The target is a polymerase beta nucleotidyltransferase domain-containing protein from an archaeon.

Target sequence: MMMQKVRELKKRHLNQLKKELPRIKEELIKLGALKIILFGSAVRNELGLMSDIDLVVIIESNKSYIERSVEIYKKIQPIDVDLLIYTPYEFNHMSKENLFIQHILKEGKLIFERDEKT

Starting nanobody: QVQLVESGGGSVQAGGSLRLSCAASGQTFSIFGLGWFRQAPGKEREGVAALRIPRGSTYYADSVKGRFTVSLDNAKNTVYLQMNSLKPEDTALYYCAASKVYGRASYFFASVDYWGQGTQVTVSA

The predicted pose of the binder on its target:
């Protein structure tokens, strides 16, 4: 029955998302991420068939936004996860000038922040 | 601020192909969409194709679906429009465009913040 198949697909998708977030977080930390912010439906714990995981990632880089983004996507190969990958400078600019990023700062969940140590 | 520079326009016979390029520079971290518009003589400018940044869902006008493909070359910060099976009605000035609005690729056409200068495409019968 079509309804039963939809429920089975939803369970598989949710299980994949539950595994995907820790995997991606660990890979980003290994790549040198300074801060990772979770936003969207995953913050509300409302994961479903069409749910996505959305992350803002702050990381130092000498590459352009597009080049950096594609390289990190290639290494991580996220499944149903959007990564918005900013340098500290770029993120500071976006936090002041972009309404969507301002919304993320208000309603997102900080899931990693690297401490500076001597 | 983002700058957009188009190239690749020209003349071709109906049924032919062209590939347009658009190089993006400046504060490219501020954009979530890149895409193409066109304006034929005496007509309003219309959306053609768009892709979402950084992970690219795409959206196409009905008139170009199956014939045009938008893509991104990450190494060159360049968006392409591959135009196949060209028709005389595809004749227009083609504009690269960028948006600062996060959302689906289909929303791109209502949310442009930056425009290129345009490149002419002429398709003869």
């Amino acid at each position: 029955m079509m309804m039963q198949k939809v429920r089975e697909l939803k369970k598989r998708h949710l299980n994949q998302l539950k595994k995907e977030l820790p995997r991606i977080k660990e890979e980003l930390i290994k790549l040198g991420a300074l801060k990772i912010i979770l936003f969207g439906s995953a913050v509300r714990n409302e994961l479903g068939l069409m749910s996505d995981i959305d992350l803002v990632v702050i990381i130092e880089s000498n590459k352009s936004y597009i080049e950096r983004s594609v390289e990190i996507y290639k290494k991580i190969q996220p499944i149903d996860v959007d990564l918005l990958i900013y340098t500290p400078y770029e993120f500071n600019h976006m936090s002041k000038e972009n309404l969507f990023i301002q919304h993320i700062l208000k309603e997102g969940k900080l899931i990693f922040e690297r401490d500076e140590k001597t | 601020q983002v700058q957009l520079v188009e190239s690749g326009g020209g003349s071709v016979q109906a049924g032919g192909s062209l590939r347009l390029s658009c190089a993006a520079s400046g504060q490219t971290f501020s954009i979530f969409g890149l895409g193409w518009f066109r304006q034929a003589p005496g007509k309003e400018r219309e959306g053609v194709a768009a892709l979402r940044i950084p992970r690219g869902s795409t959206y196409y006008a009905d008139s170009v679906k199956g014939r045009f493909t938008v893509s991104l070359d990450n190494a060159k910060n360049t968006v392409y429009l591959q135009m196949n099976s060209l028709k005389p009605e595809d004749t227009a000035l083609y504009y690269c465009a960028a948006s600062k609005v996060y959302g689906r690729a289909s929303y791109f056409f209502a949310s442009v913040d930056y425009w290129g200068q345009g490149t002419q495409v002429t398709v003869s019968a």

All structures and binding outcomes here are computed predictions, not measurements.

Step 1 places F32V and R55I (numbered sequentially along the chain) in the starting nanobody, and predicted binding shifts unfavorably. In CDR1, F32 rests against target L84 and M94. In CDR2, R55 lies along target Y73 and D80 and forms a salt bridge with D82. The variant has no reliable pose, but lost aromatic bulk, lost charge or both could be responsible. The start remains the working design.

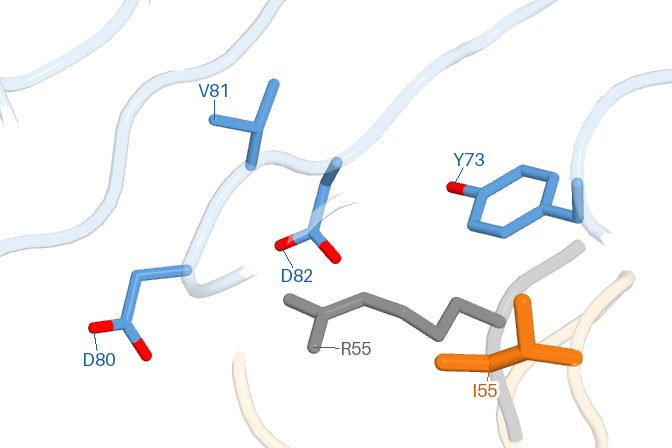
R55I beside target Y73, D80 and D82, with the old side chain gray, the new one orange and target residues blue. Throughout, dashed lines are the polar contacts of just the one model drawn; the text goes by what most predictions agree on, which may be fewer bonds.

Step 2 checks F29V with I53V in silico, and the pair looks like a downgrade. F29, in CDR1, nestles among target Y65, Y86, E90, H93 and M94, while I53 in CDR2 only grazes Y65. The variant's placement is uncertain. Valine may be too small for the ring's site, though the two effects cannot be separated.

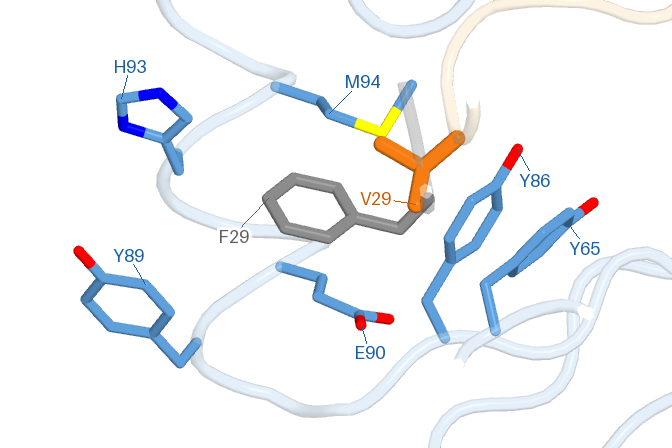
F29V among target Y65, Y86, E90, H93 and M94.

In step 3, F29R with I53D makes predicted binding weaker. Both replacements put a charge where a hydrophobic side chain meets target Y65. No dependable pose emerges, so a mismatch with this largely aromatic patch is only an inference.

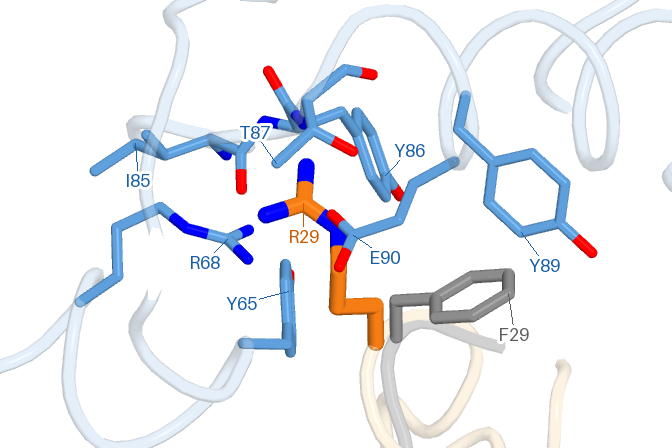
F29R laid onto the earlier design's pose, near target Y65, Y86, Y89 and E90.

Step 4 introduces F32W and Y102F, which shift modelled binding unfavorably. Y102, in CDR3, lies against target L84 and F100 and hydrogen-bonds to D82, a bond phenylalanine cannot make. Tryptophan may also crowd the place F32 occupies by target L84 and M94. Neither idea can be confirmed without a trustworthy pose.

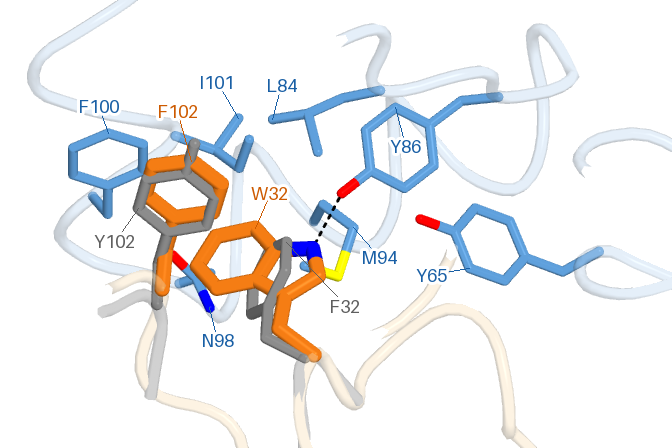
F32W and Y102F with target L84, Y86, M94 and F100.

Checked in silico at step 5, T28E looks like a downgrade. T28, in CDR1, only brushes target Y65 and I66, and the variant cannot be placed with confidence. The contacts explain little, although a carboxylate may be unwelcome beside those hydrophobic residues.

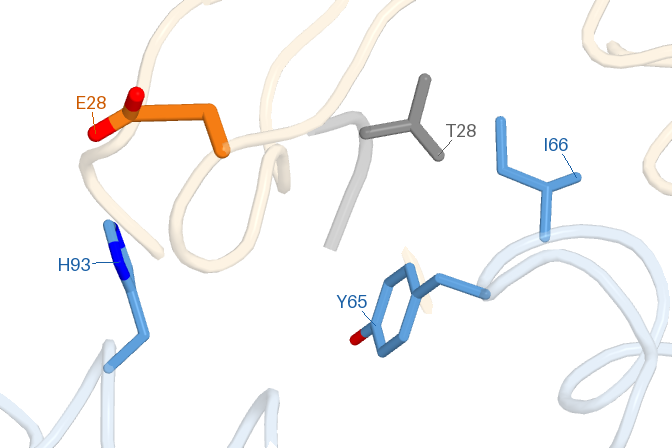
T28E laid onto the earlier design's pose, near target Y65, I66 and H93.

In step 6, P54G makes predicted binding stronger. The CDR2 proline sits against target Y73 and L84, whereas glycine just skims S69 and Y73. Binder R55 also loses its contact with target D80. Added packing therefore cannot explain the gain, and glycine may instead relieve crowding or let the loop take a shape that proline forbids. P54G enters the working design.

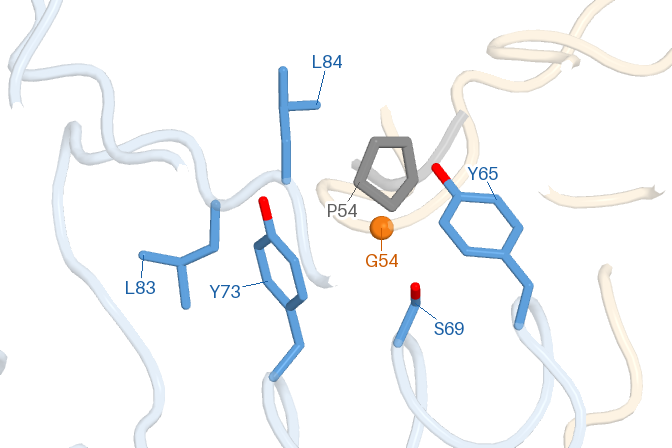
P54G beside target S69, Y73 and L84.

Step 7 puts S30K and G54P into the working design, shifting computed binding unfavorably. In CDR1, S30 hardly reaches target M94, while lysine meets H93 and forms a salt bridge with E97. The restored proline contacts target S69, Y73 and L84, and framework N77 loses its hydrogen bond to target S64. Given step 6, proline is the likelier cause. Neither replacement is kept.

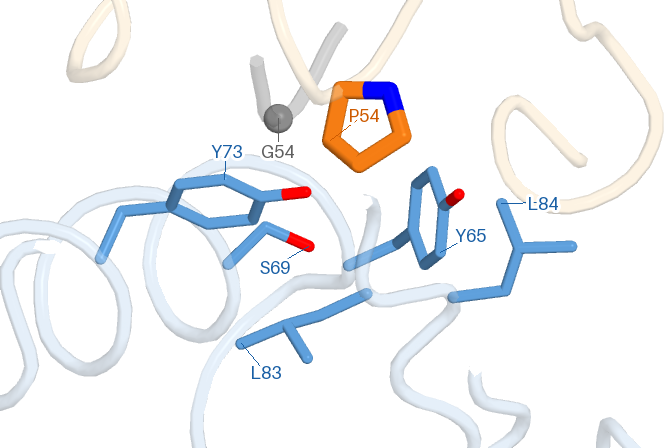
G54P beside target S69, Y73 and L84.

Step 8 checks F29L with Y102E in silico, and the result looks like a large downgrade. Two of the binder's rings go at once, one from the site around target Y65 and Y86, the other from L84 and F100. Glutamate might also be repelled by target D82, but there is no credible pose to show it.

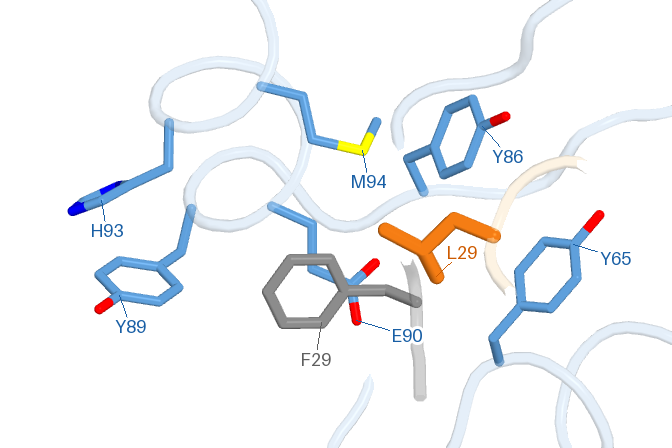
F29L among target Y65, Y86, E90, H93 and M94.

In step 9, T28R with Y102L makes predicted binding much weaker. In the working design, T28 leans on target I66, and Y102 bonds to target D82 while covering L84 and F100. Arginine brings charge to a nonpolar contact, and leucine offers neither ring nor hydroxyl. Either could matter, and the variant's pose is unresolved.

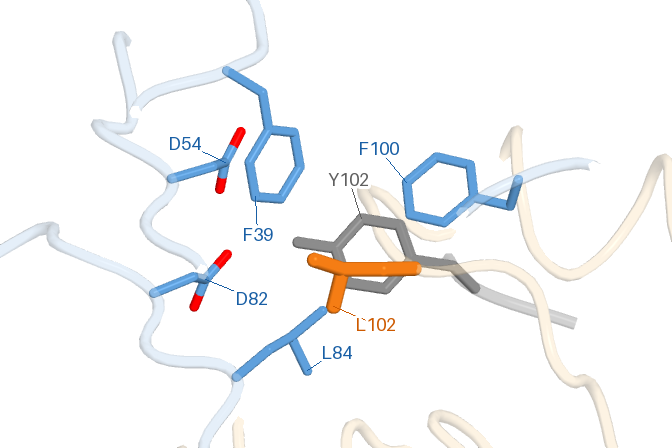
Y102L near target F39, D54, D82, L84 and F100.

Step 10 adds S30K and A105P, and modelled binding shifts favorably. K30 trades serine's faint touch on target M94 for a salt bridge with E97. Elsewhere, binder F29 gains contact with target Y89, and binder I53 with target I66. Position 105, in CDR3, makes no lasting contact as either residue, though proline could stiffen the loop. The salt bridge is a plausible contributor, but neither replacement is tested alone. Both join the working design.

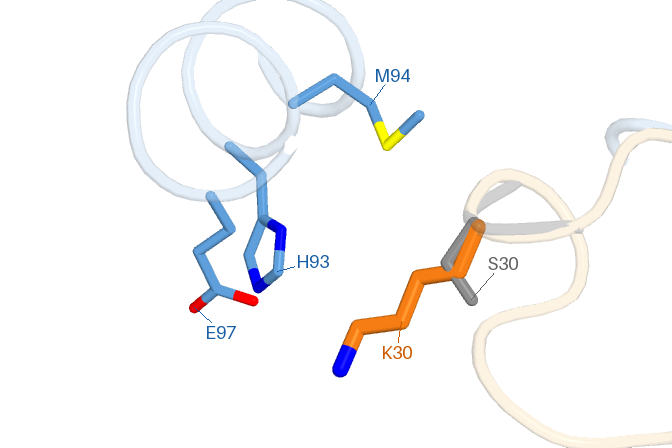
S30K beside target H93, M94 and E97.

Checked alone in silico at step 11, G54P looks like a downgrade. Proline presses on target S69 and Y73, which glycine only skims. Binder K30 and F32 gain contacts with target H93 and F100 respectively, while framework N74 loses target E67. As in step 6, more contact at position 54 does not help, perhaps because it changes how the nanobody seats.

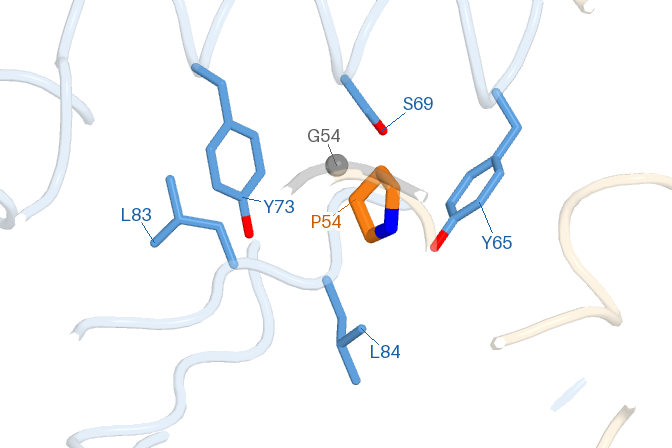
G54P with target Y65, S69, Y73 and L84.

In step 12, R52N makes predicted binding weaker. This CDR2 arginine, salt-bridged to target D82 at the start, by now only brushes it, and asparagine has no stable contact. Binder F29 loses target Y89, although framework N74 and N77 pick up target I66. A positive charge near the aspartate may help even without close pairing.

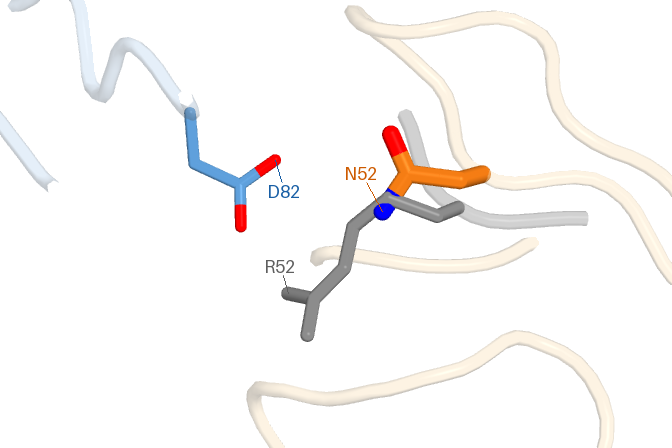
R52N near target D82.

Step 13 places I31A in the working design, and computed binding takes a sharply unfavorable shift. I31, in CDR1, has only a glancing contact with target Y65, too little to explain the result, and the variant has no reliable pose. Isoleucine may support the loop that presents binder F29 and F32.

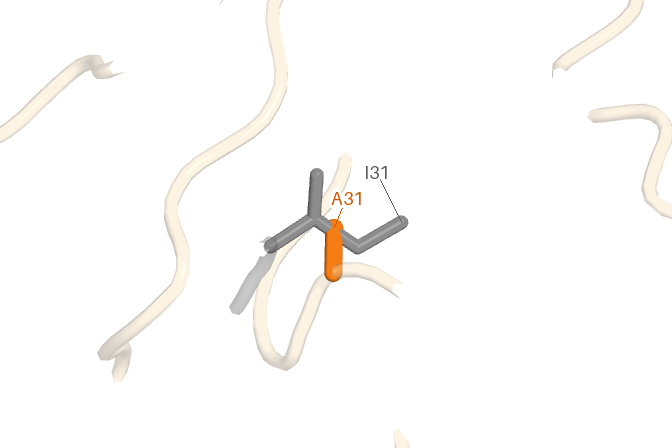
I31A, with no target residue close enough to be drawn.

Step 14 checks F29I in silico, and it looks like a large downgrade. F29 is surrounded by target Y65, Y86, Y89, E90, H93 and M94, and with isoleucine no convincing pose is found. This single replacement suggests that hydrophobicity is not enough, and that the site needs a broad, flat ring.

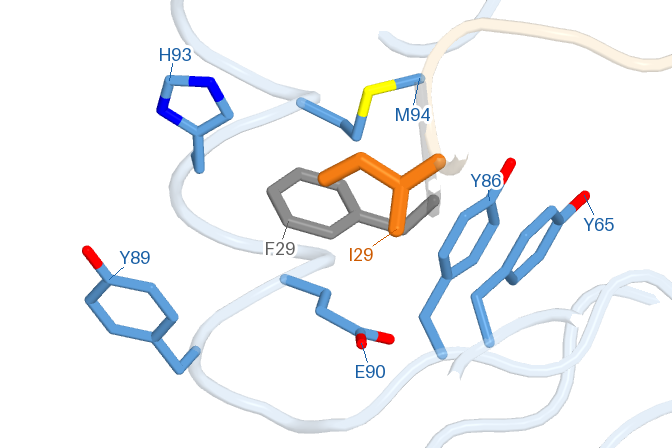
F29I among target Y65, Y86, Y89, E90, H93 and M94.

In step 15, G54L makes predicted binding much weaker. Leucine turns glycine's light touch on target Y73 into a firm contact, but binder I53 loses target I66 and binder N74 loses target E67. The added bulk may lever CDR2 and the nearby framework away from that helix.

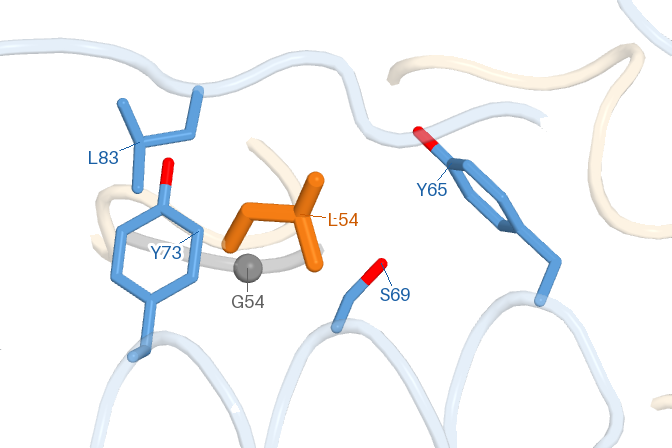
G54L beside target Y65, S69, Y73 and L83.

Step 16 introduces G54F, which shifts modelled binding very unfavorably. The ring reaches target Y65, Y73 and L84, and binder K30, F32 and R55 gain target M94, F100 and D80 respectively. However, binder T28 and I53 both leave target I66, and F29 leaves target Y89. Filling this position again seems to disturb the fit around it.

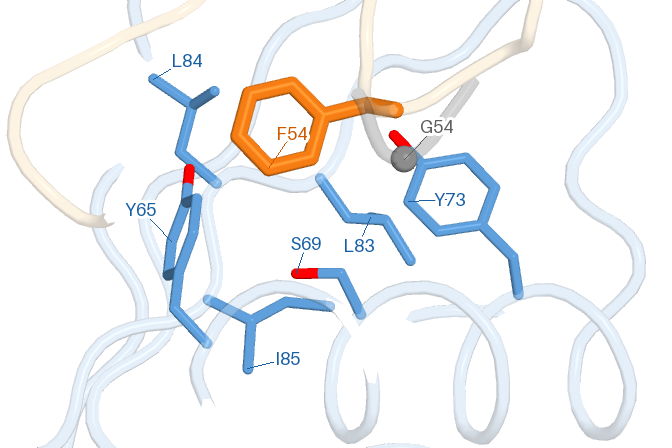
G54F beside target Y65, S69, Y73 and L84.

Checked in silico at step 17, F32Y with V101I looks like an upgrade. Y32 keeps the contact with target L84, gives up M94 and hydrogen-bonds to Y86. Position 101, in CDR3, has no persistent contact before or after. Binder R55 and N74 gain hydrogen bonds to the backbone of target V81 and E67 respectively, N74 also meets target I66, and Y102 loses its bond to target D82. The new hydroxyl may be what helps, but an indirect effect of I101 cannot be excluded. Both replacements are kept.

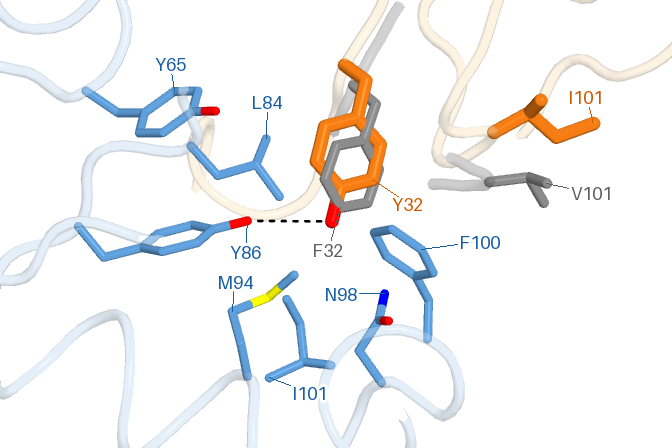
F32Y and V101I with target L84, Y86, M94 and F100.

The best design overall carries S30K, F32Y, P54G, V101I and A105P. It is predicted to bind far better than the start, with moderate confidence in the modelled interface.

Final nanobody: QVQLVESGGGSVQAGGSLRLSCAASGQTFKIYGLGWFRQAPGKEREGVAALRIGRGSTYYADSVKGRFTVSLDNAKNTVYLQMNSLKPEDTALYYCAASKIYGRPSYFFASVDYWGQGTQVTVSA

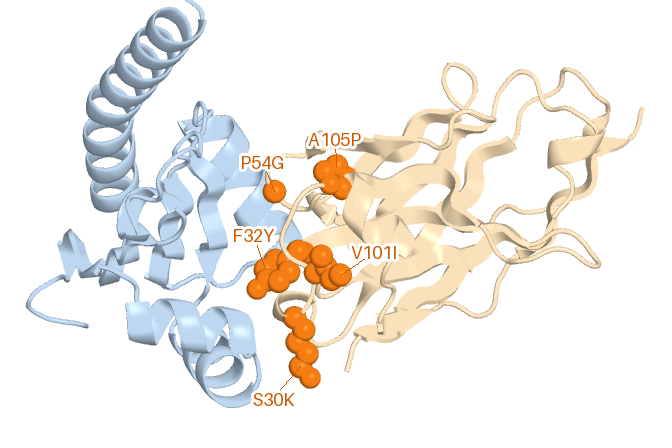
The whole final complex, with the target pale blue, the binder pale orange and side chains that differ from the start as orange spheres.

Against this target, the predictions favor an interface built on aromatic side chains. The clearest case is binder F29, set among target Y65, Y86, E90, H93 and M94. Tyrosine appears to suit positions 32 and 102, where it combines packing with a hydrogen bond. In the final model, Y32 covers target L84 and bonds to Y86, while Y102 covers target F39, L84 and F100 and bonds to D54.

Around these rings, the favored designs place positive charge near the target's acids, with binder K30 at target E97, and binder R55 and R52 at or near target D82. They also keep binder T28, I53, L72 and N74 against target I66, with framework N74 and N77 hydrogen-bonding to the target's E67 backbone and S64. Binder position 54 does best as glycine, and I31 is worth keeping despite its slight contact.

The predictions argue against proline or bulky residues at binder position 54, losing the ring at 29, shrinking 31, glutamate at 28 and asparagine at 52. Replacing R55 or Y102 also looks risky, although that evidence comes only from paired replacements.